# Tuning a nanobody against a MaoC-like domain protein

The target was a MaoC-like domain-containing protein from Bacillales, and the binder was a nanobody.

Target sequence: MMKKFITAEAIRQYAAASQDLSAIHLDEDAAAEVGFKRPIAHGMYLMGLAQSLYLAEHRAQWITQYELKFHQPIEVDNVVIFDFVEDDCAVKVILTTEAGDVIASGAFSVKEV

Starting nanobody: DVQLVESGGGLVQAGGSLRLSCAASGFTISDYNVYWGRQAPGKGREWVSGILVEYGYPAYASSVKGRFTISRDNAKNTLYLQMNNLKPEDTALYYCARSDGGFSLRGASYWGQGTQVTVSS

In silico complex, binder last:
């Protein structure tokens, strides 16, 4: 179990790097128009962060297949909990809010380098 | 050609329900941000509800949250809006839209002609 605070700053940096500059990720008023209190994180940011967190603890491994299904967004300046459950060459991954709501779930396959 | 055709509007008394449909053609509805907007007489457009493609997640404007439910049927390429507990202030021309640039009114590239919803007191 790993916790990460997803900052508005990190999302702005990701938006610039990825060139996904959609207002829902960056603009408080655009987010409010569609019913959120704050801008929301990019799904691809969370997907990449999960991969990075796992591999930081498994330096002799690489990811060969990766699928993540998103269930709900997370607003910036919130904590996301990352849970990894290893079963042979498969790793089940679940992202939740501190309240226990599932943000995303999926799995990736790993190989030793 | 991209087309969006709304149906299911009508006259209903306050507290009633309606279900709107938006048949899409010329594109696959599940590949895009799609939403319902509305325009009341003499007012600007208002974003109502949409499905955020990145998350497959339904979102709602605060004025309709808890009363309206958006859904889609990918096999029929159709977007739906179930509207419950309708109020006179819900009276508007309801249209569906496809957004190419975002999940807000500013990102809409295509929209239908709309279907009229009139809620009497």
């Amino acid at each position: 179990m790993m916790k990460k605070f997803i900052t508005a700053e990190a999302i702005r940096q990701y938006a610039a790097a990825s060139q996904d500059l959609s207002a829902i990720h960056l603009d408080e008023d655009a987010a409010a128009e569609v019913g959120f209190k704050r801008p929301i994180a990019h799904g691809m940011y969370l997907m990449g962060l999960a991969q990075s967190l796992y591999l930081a603890e498994h330096r002799a491994q690489w990811i060969t297949q990766y699928e993540l299904k998103f269930h709900q967004p997370i607003e910036v300046d919130n904590v996301v909990i990352f849970d990894f459950v290893e079963d042979d060459c498969a790793v089940k991954v679940i992202l939740t809010t501190e309240a226990g709501d599932v943000i995303a779930s999926g799995a990736f396959s790993v190989k030793e380098v | 050609d991209v087309q969006l055709v709304e149906s299911g509007g009508g006259l209903v008394q306050a507290g009633g329900s309606l279900r709107l449909s938006c048949a899409a053609s010329g594109f696959t509805i599940s590949d895009y941000n799609v939403y319902w907007g509305r325009q009341a007489p003499g007012k600007g457009r208002e974003w109502v509800s949409g499905i955020l493609v990145e998350y497959g997640y339904p979102a709602y404007a605060s004025s309709v949250k808890g009363r309206f439910t958006i859904s889609r049927d990918n096999a029929k390429n159709t977007l739906y809006l179930q509207m419950n507990n309708l109020k006179p202030e819900d009276t508007a021309l309801y249209y569906c839209a496809r957004s190419d640039g975002g999940f807000s009114l500013r990102g809409a590239s295509y929209w239908g002609q709309g279907t009229q919803v009139t809620v009497s007191s």

Numbering runs sequentially along each chain, without an antibody scheme. All structures and outcomes here were computed, and none was measured.

The target site spanned helix and loop residues including Ile24, Glu33, Val34 and Phe36, the stretch from Ile40 to Met44, and a strand and loop from Phe70 to Pro73. The nanobody approached with Glu54, Tyr55 and Tyr57 from its CDR2 loop, Phe103, Leu105 and Arg106 from CDR3, and framework Trp47.

## Round 1: S30D and Y55W

With S30D and Y55W, predicted binding was essentially unchanged, so the starting design remained the baseline. Binder Tyr55 had hydrogen-bonded to the target backbone at Ala41 and Gly43 while resting against Phe70, Gln72 and Pro73. Tryptophan kept that packing and traded the bonds for contact with target Gly43, Leu46 and Ile103, while binder Glu54 lost contact with target His42. Gains and losses may have cancelled. Position 30, in CDR1, made no lasting contact either way.

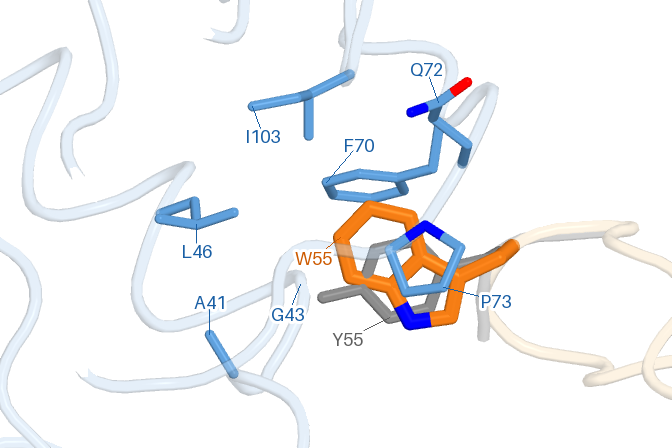
Y55W, with the old side chain gray, the new one orange and target residues, including Leu46, Phe70 and Pro73, blue. Only one of the repeated predictions is pictured each time, with dashes for its possible hydrogen bonds; the discussion ignores those that don't recur across predictions.

## Round 2: Y55I and S104R

Y55I with S104R made predicted binding far weaker, and no reliable pose emerged. Isoleucine probably could not replace the broad face of the tyrosine ring. However, arginine also added bulk and charge where CDR3 Ser104 had only grazed target Glu33, so either edit could be responsible.

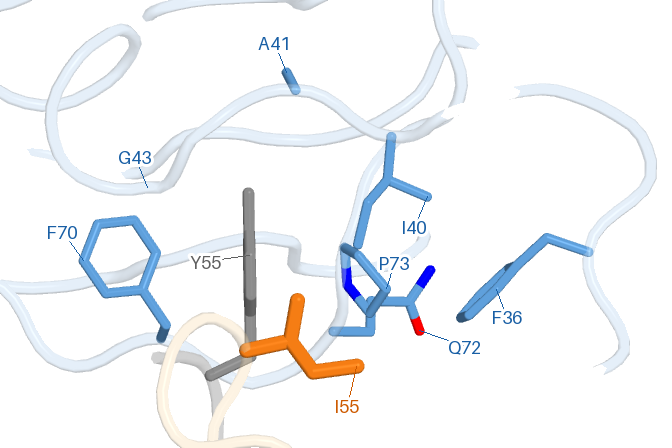
Y55I laid onto the baseline pose, near target Ile40, Phe70 and Pro73.

## Round 3: Y55N and R106L

Combining Y55N and R106L gave much weaker predicted binding, and the nanobody could not be placed with confidence. The pair removed both the ring at 55 and the salt bridge from binder Arg106 to target Asp27, leaving their separate costs unknown.

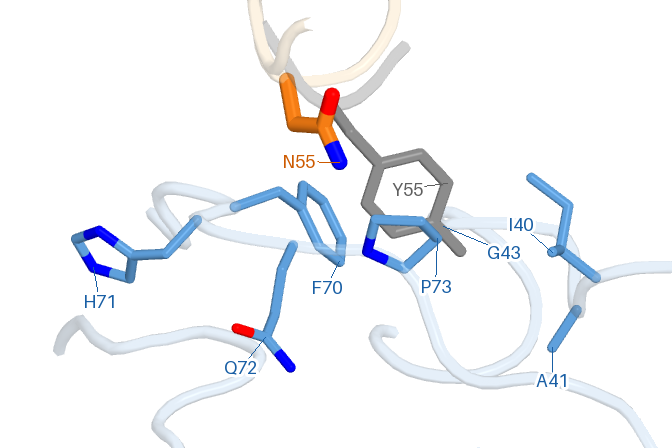
Y55N overlaid on the baseline pose, beside target Ala41, Gly43 and Phe70.

## Round 4: I29L and Y55F

I29L and Y55F strengthened predicted binding, and both entered the baseline. Lacking a hydroxyl, Phe55 gave up the backbone hydrogen bonds, but it stayed against target Phe70, Gln72 and Pro73 and added packing with Ile40 and Gly43. This suggests the ring mattered more than the hydroxyl, whose bonds must repay the cost of shedding water. Position 29 in CDR1 stayed off the target, though an indirect contribution remained possible.

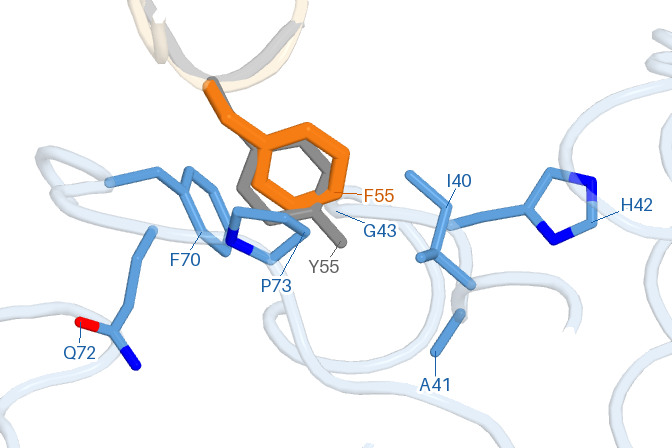
Y55F among target Ile40, Gly43, Phe70, Gln72 and Pro73.

## Round 5: A108P and S109A

After A108P and S109A, predicted binding was far weaker, with no dependable pose. Neither original CDR3 residue had steadily touched the target, so contacts do not explain this. Proline restricts the backbone and may have distorted the loop.

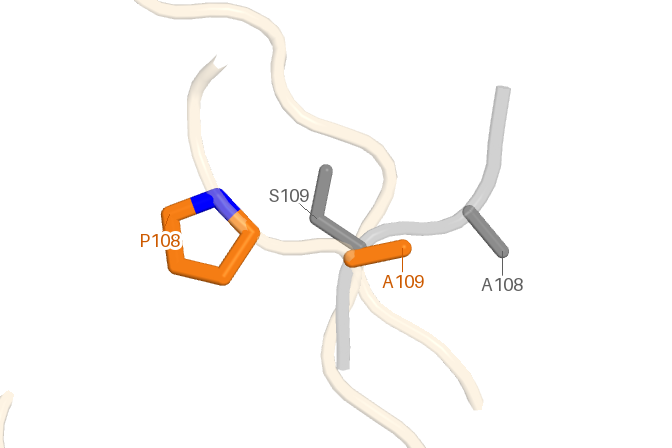
A108P and S109A laid onto the baseline pose, with no target residue close enough to draw.

## Round 6: L52Y and G102P

L52Y plus G102P weakened predicted binding sharply and left the pose uncertain. Leu52 in CDR2 had nestled against target Ile24 and Phe36, where tyrosine may be too large. Gly102, which had brushed target Ser22, may also have given CDR3 flexibility that proline removed.

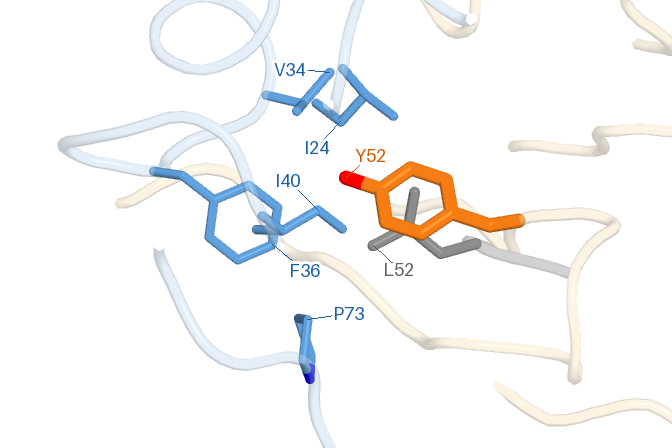
L52Y beside target Ile24, Val34 and Phe36.

## Round 7: L52Y and Y57W

Pairing L52Y with Y57W also produced far weaker predicted binding, without a trustworthy pose. Binder Tyr57 had lain against target Phe36, Gln72 and Pro73. Enlarging two side chains that both met Phe36 plausibly overcrowded that patch.

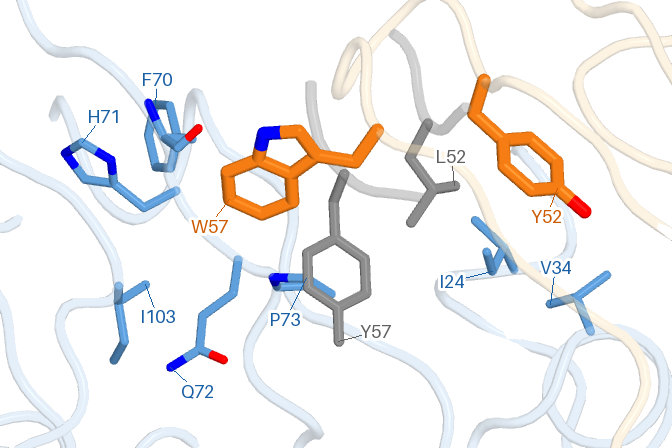
L52Y and Y57W with target Ile24, Val34, Gln72 and Pro73.

## Round 8: L52Y and F103V

For L52Y with F103V, predicted binding was again much weaker and the pose unresolved. Valine removed the CDR3 ring that had covered target Ile24 and Val34. The repeated losses cast suspicion on Tyr52, although it was never tested alone.

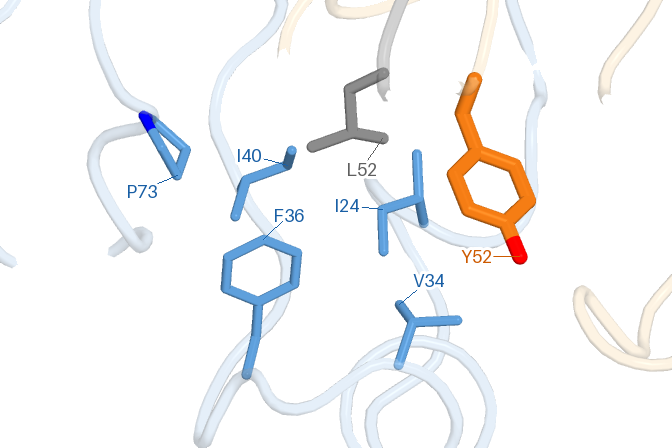
L52Y near target Ile24, Phe36 and Ile40.

## Round 9: A59D

A59D alone made predicted binding far weaker, with no convincing placement. Ala59 in CDR2 had sat just within reach of target Val34 and Phe36. Aspartate likely brought a charge against these nonpolar side chains with nothing to compensate for lost hydration.

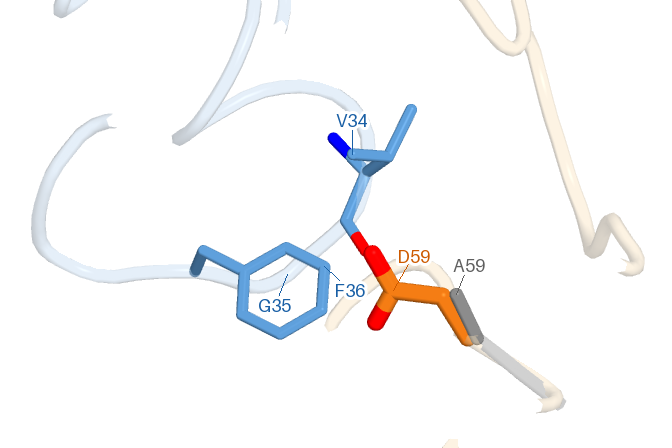
A59D laid onto the baseline pose, by target Val34, Gly35 and Phe36.

## Round 10: F55D and F103P

F55D and F103P together greatly weakened predicted binding, and the complex could not be modelled reliably. The binder lost one ring from the target patch around Phe70 and another from Ile24 and Val34. Neither a carboxylate nor a compact proline would be expected to replace that hydrophobic surface.

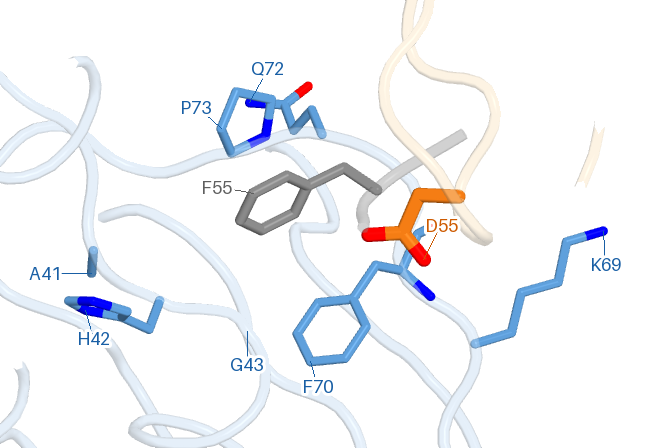
F55D overlaid on the baseline pose, near target Gly43, Phe70 and Pro73.

## Round 11: E54S and G101S

With E54S and G101S, predicted binding became far weaker and no clear pose remained. Binder Glu54 had hydrogen-bonded to target His25 and the Gly43 backbone, despite lying near the similarly charged Asp20. Serine was probably too short to reach those partners. Gly101 had no consistent contact then, but replacing it could have reshaped CDR3.

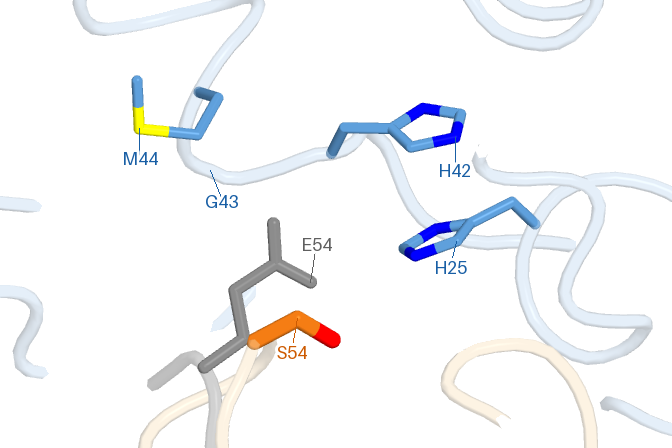
E54S laid onto the baseline pose, with target His25, His42, Gly43 and Met44.

## Round 12: G56N and S104L

G56N and S104L yielded stronger predicted binding, and both were carried forward. Where Ser104 had grazed only target Glu33, leucine also lightly touched Ala23, Ala30 and Val34, a plausible hydrophobic gain. Position 56 made no stable contact before or after.

Elsewhere, binder Lys65 gained a hydrogen bond to the target Gly35 backbone, binder Arg106 formed a salt bridge with target Glu33, and binder Glu54 lost packing against target Gly43. Neither edit can take sole credit.

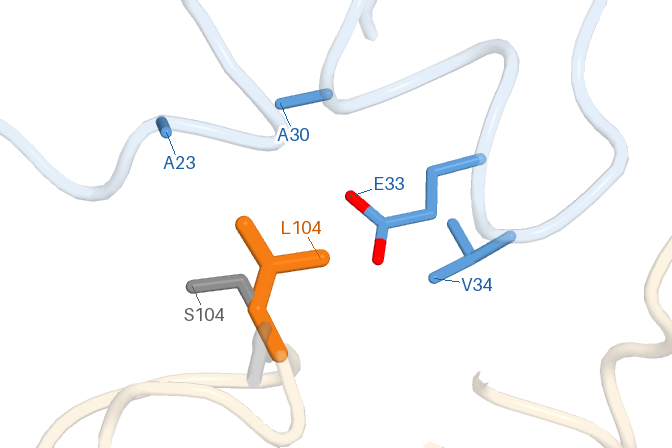
S104L beside target Ala23, Ala30, Glu33 and Val34.

## Round 13: Y57F and A59G

Y57F with A59G left predicted binding far weaker. Phe57 retained the tyrosine's contacts with target Phe36, Gln72 and Pro73, but Gly59 no longer reached Phe36. Binder Leu52 also parted from target Ile24, and binder Lys65 lost its bond to target Gly35. Removing the alanine methyl may have loosened CDR2, though the missing hydroxyl could also have mattered.

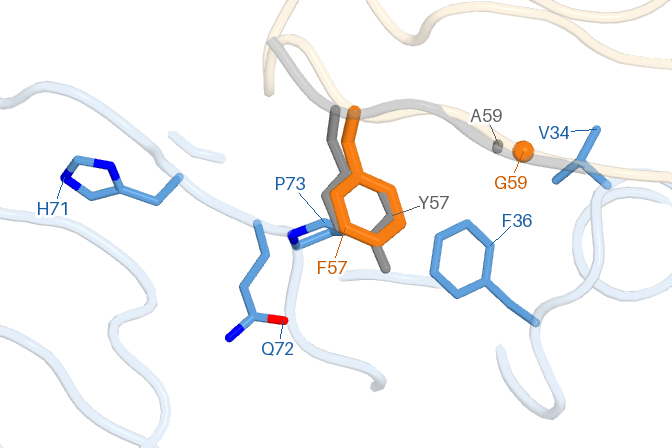
Y57F and A59G with target Val34, Phe36, Gln72 and Pro73.

## Round 14: G107D

G107D made predicted binding stronger and joined the baseline. The contacts do not explain why: neither residue at this CDR3 position engaged the target consistently, and binder Arg106 lost its salt bridge to target Glu33. An effect on loop shape is one possibility.

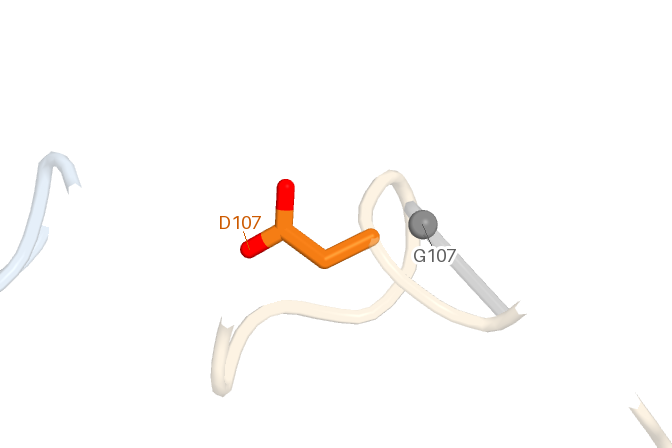
G107D, with no target residue close enough to draw.

## Round 15: Y57T

Under Y57T, predicted binding was weaker, so tyrosine stayed. Threonine kept contact with target Pro73 and gained a hydrogen bond to the His71 backbone, but lost Phe36 and Gln72. The new bond apparently did not make up for the ring's packing.

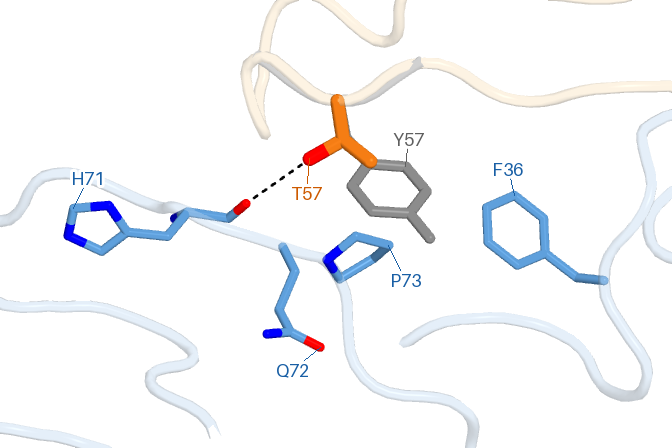
Y57T near target Phe36, His71, Gln72 and Pro73.

## Round 16: N56V

N56V resulted in much weaker predicted binding. In this baseline Asn56 just brushed target Phe70, and valine made no lasting contact, a small difference for so large a drop. Glycine and asparagine both tolerate backbone turns that β-branched valine resists, so CDR2 strain is a reasonable guess.

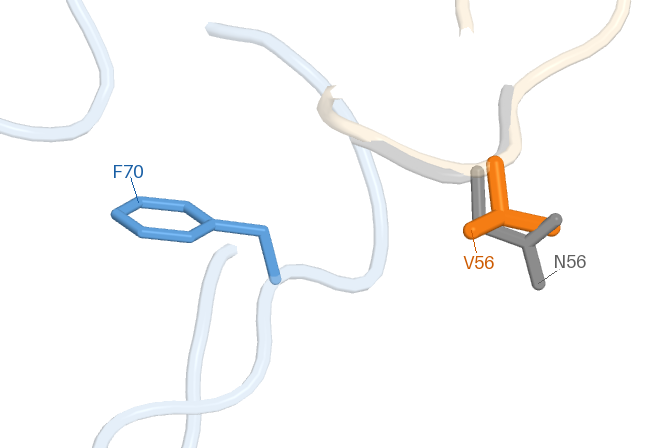
N56V beside target Phe70.

## What this target wants from a binder

The best design came from round 14 and carried I29L, Y55F, G56N, S104L and G107D. Its predicted binding was far stronger than the starting design's, with a confidently modelled interface.

Final nanobody: DVQLVESGGGLVQAGGSLRLSCAASGFTLSDYNVYWGRQAPGKGREWVSGILVEFNYPAYASSVKGRFTISRDNAKNTLYLQMNNLKPEDTALYYCARSDGGFLLRDASYWGQGTQVTVSS

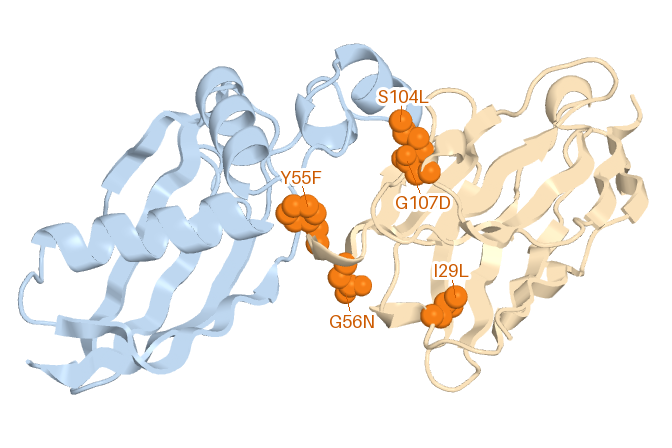
The final complex, with the target pale blue, the binder pale orange and side chains that differ from the start as orange spheres.

The predictions favored a closely fitted hydrophobic CDR2: phenylalanine at 55 against target Ile40 and Phe70, tyrosine at 57 across target Phe36 and Pro73, leucine at 52 against target Ile24 and Phe36, and a small alanine at 59. Binder Glu54 supplied the polar anchor, finally bonding to the target backbone at Gly43 and Met44.

In CDR3, they favored Phe103 over target Ile24 and Val34, Leu104 against target Ala30, and Gly101, whose backbone bonded to target Ser22. Framework Trp47, never edited, covered target Glu33 and Val34. Asp107 helped without steady contact.

The clearest things to avoid, each tested alone, were aspartate at 59, valine at 56 and threonine at 57. Paired edits also argued, less directly, against nonaromatic residues at 55, tyrosine at 52 and prolines in CDR3.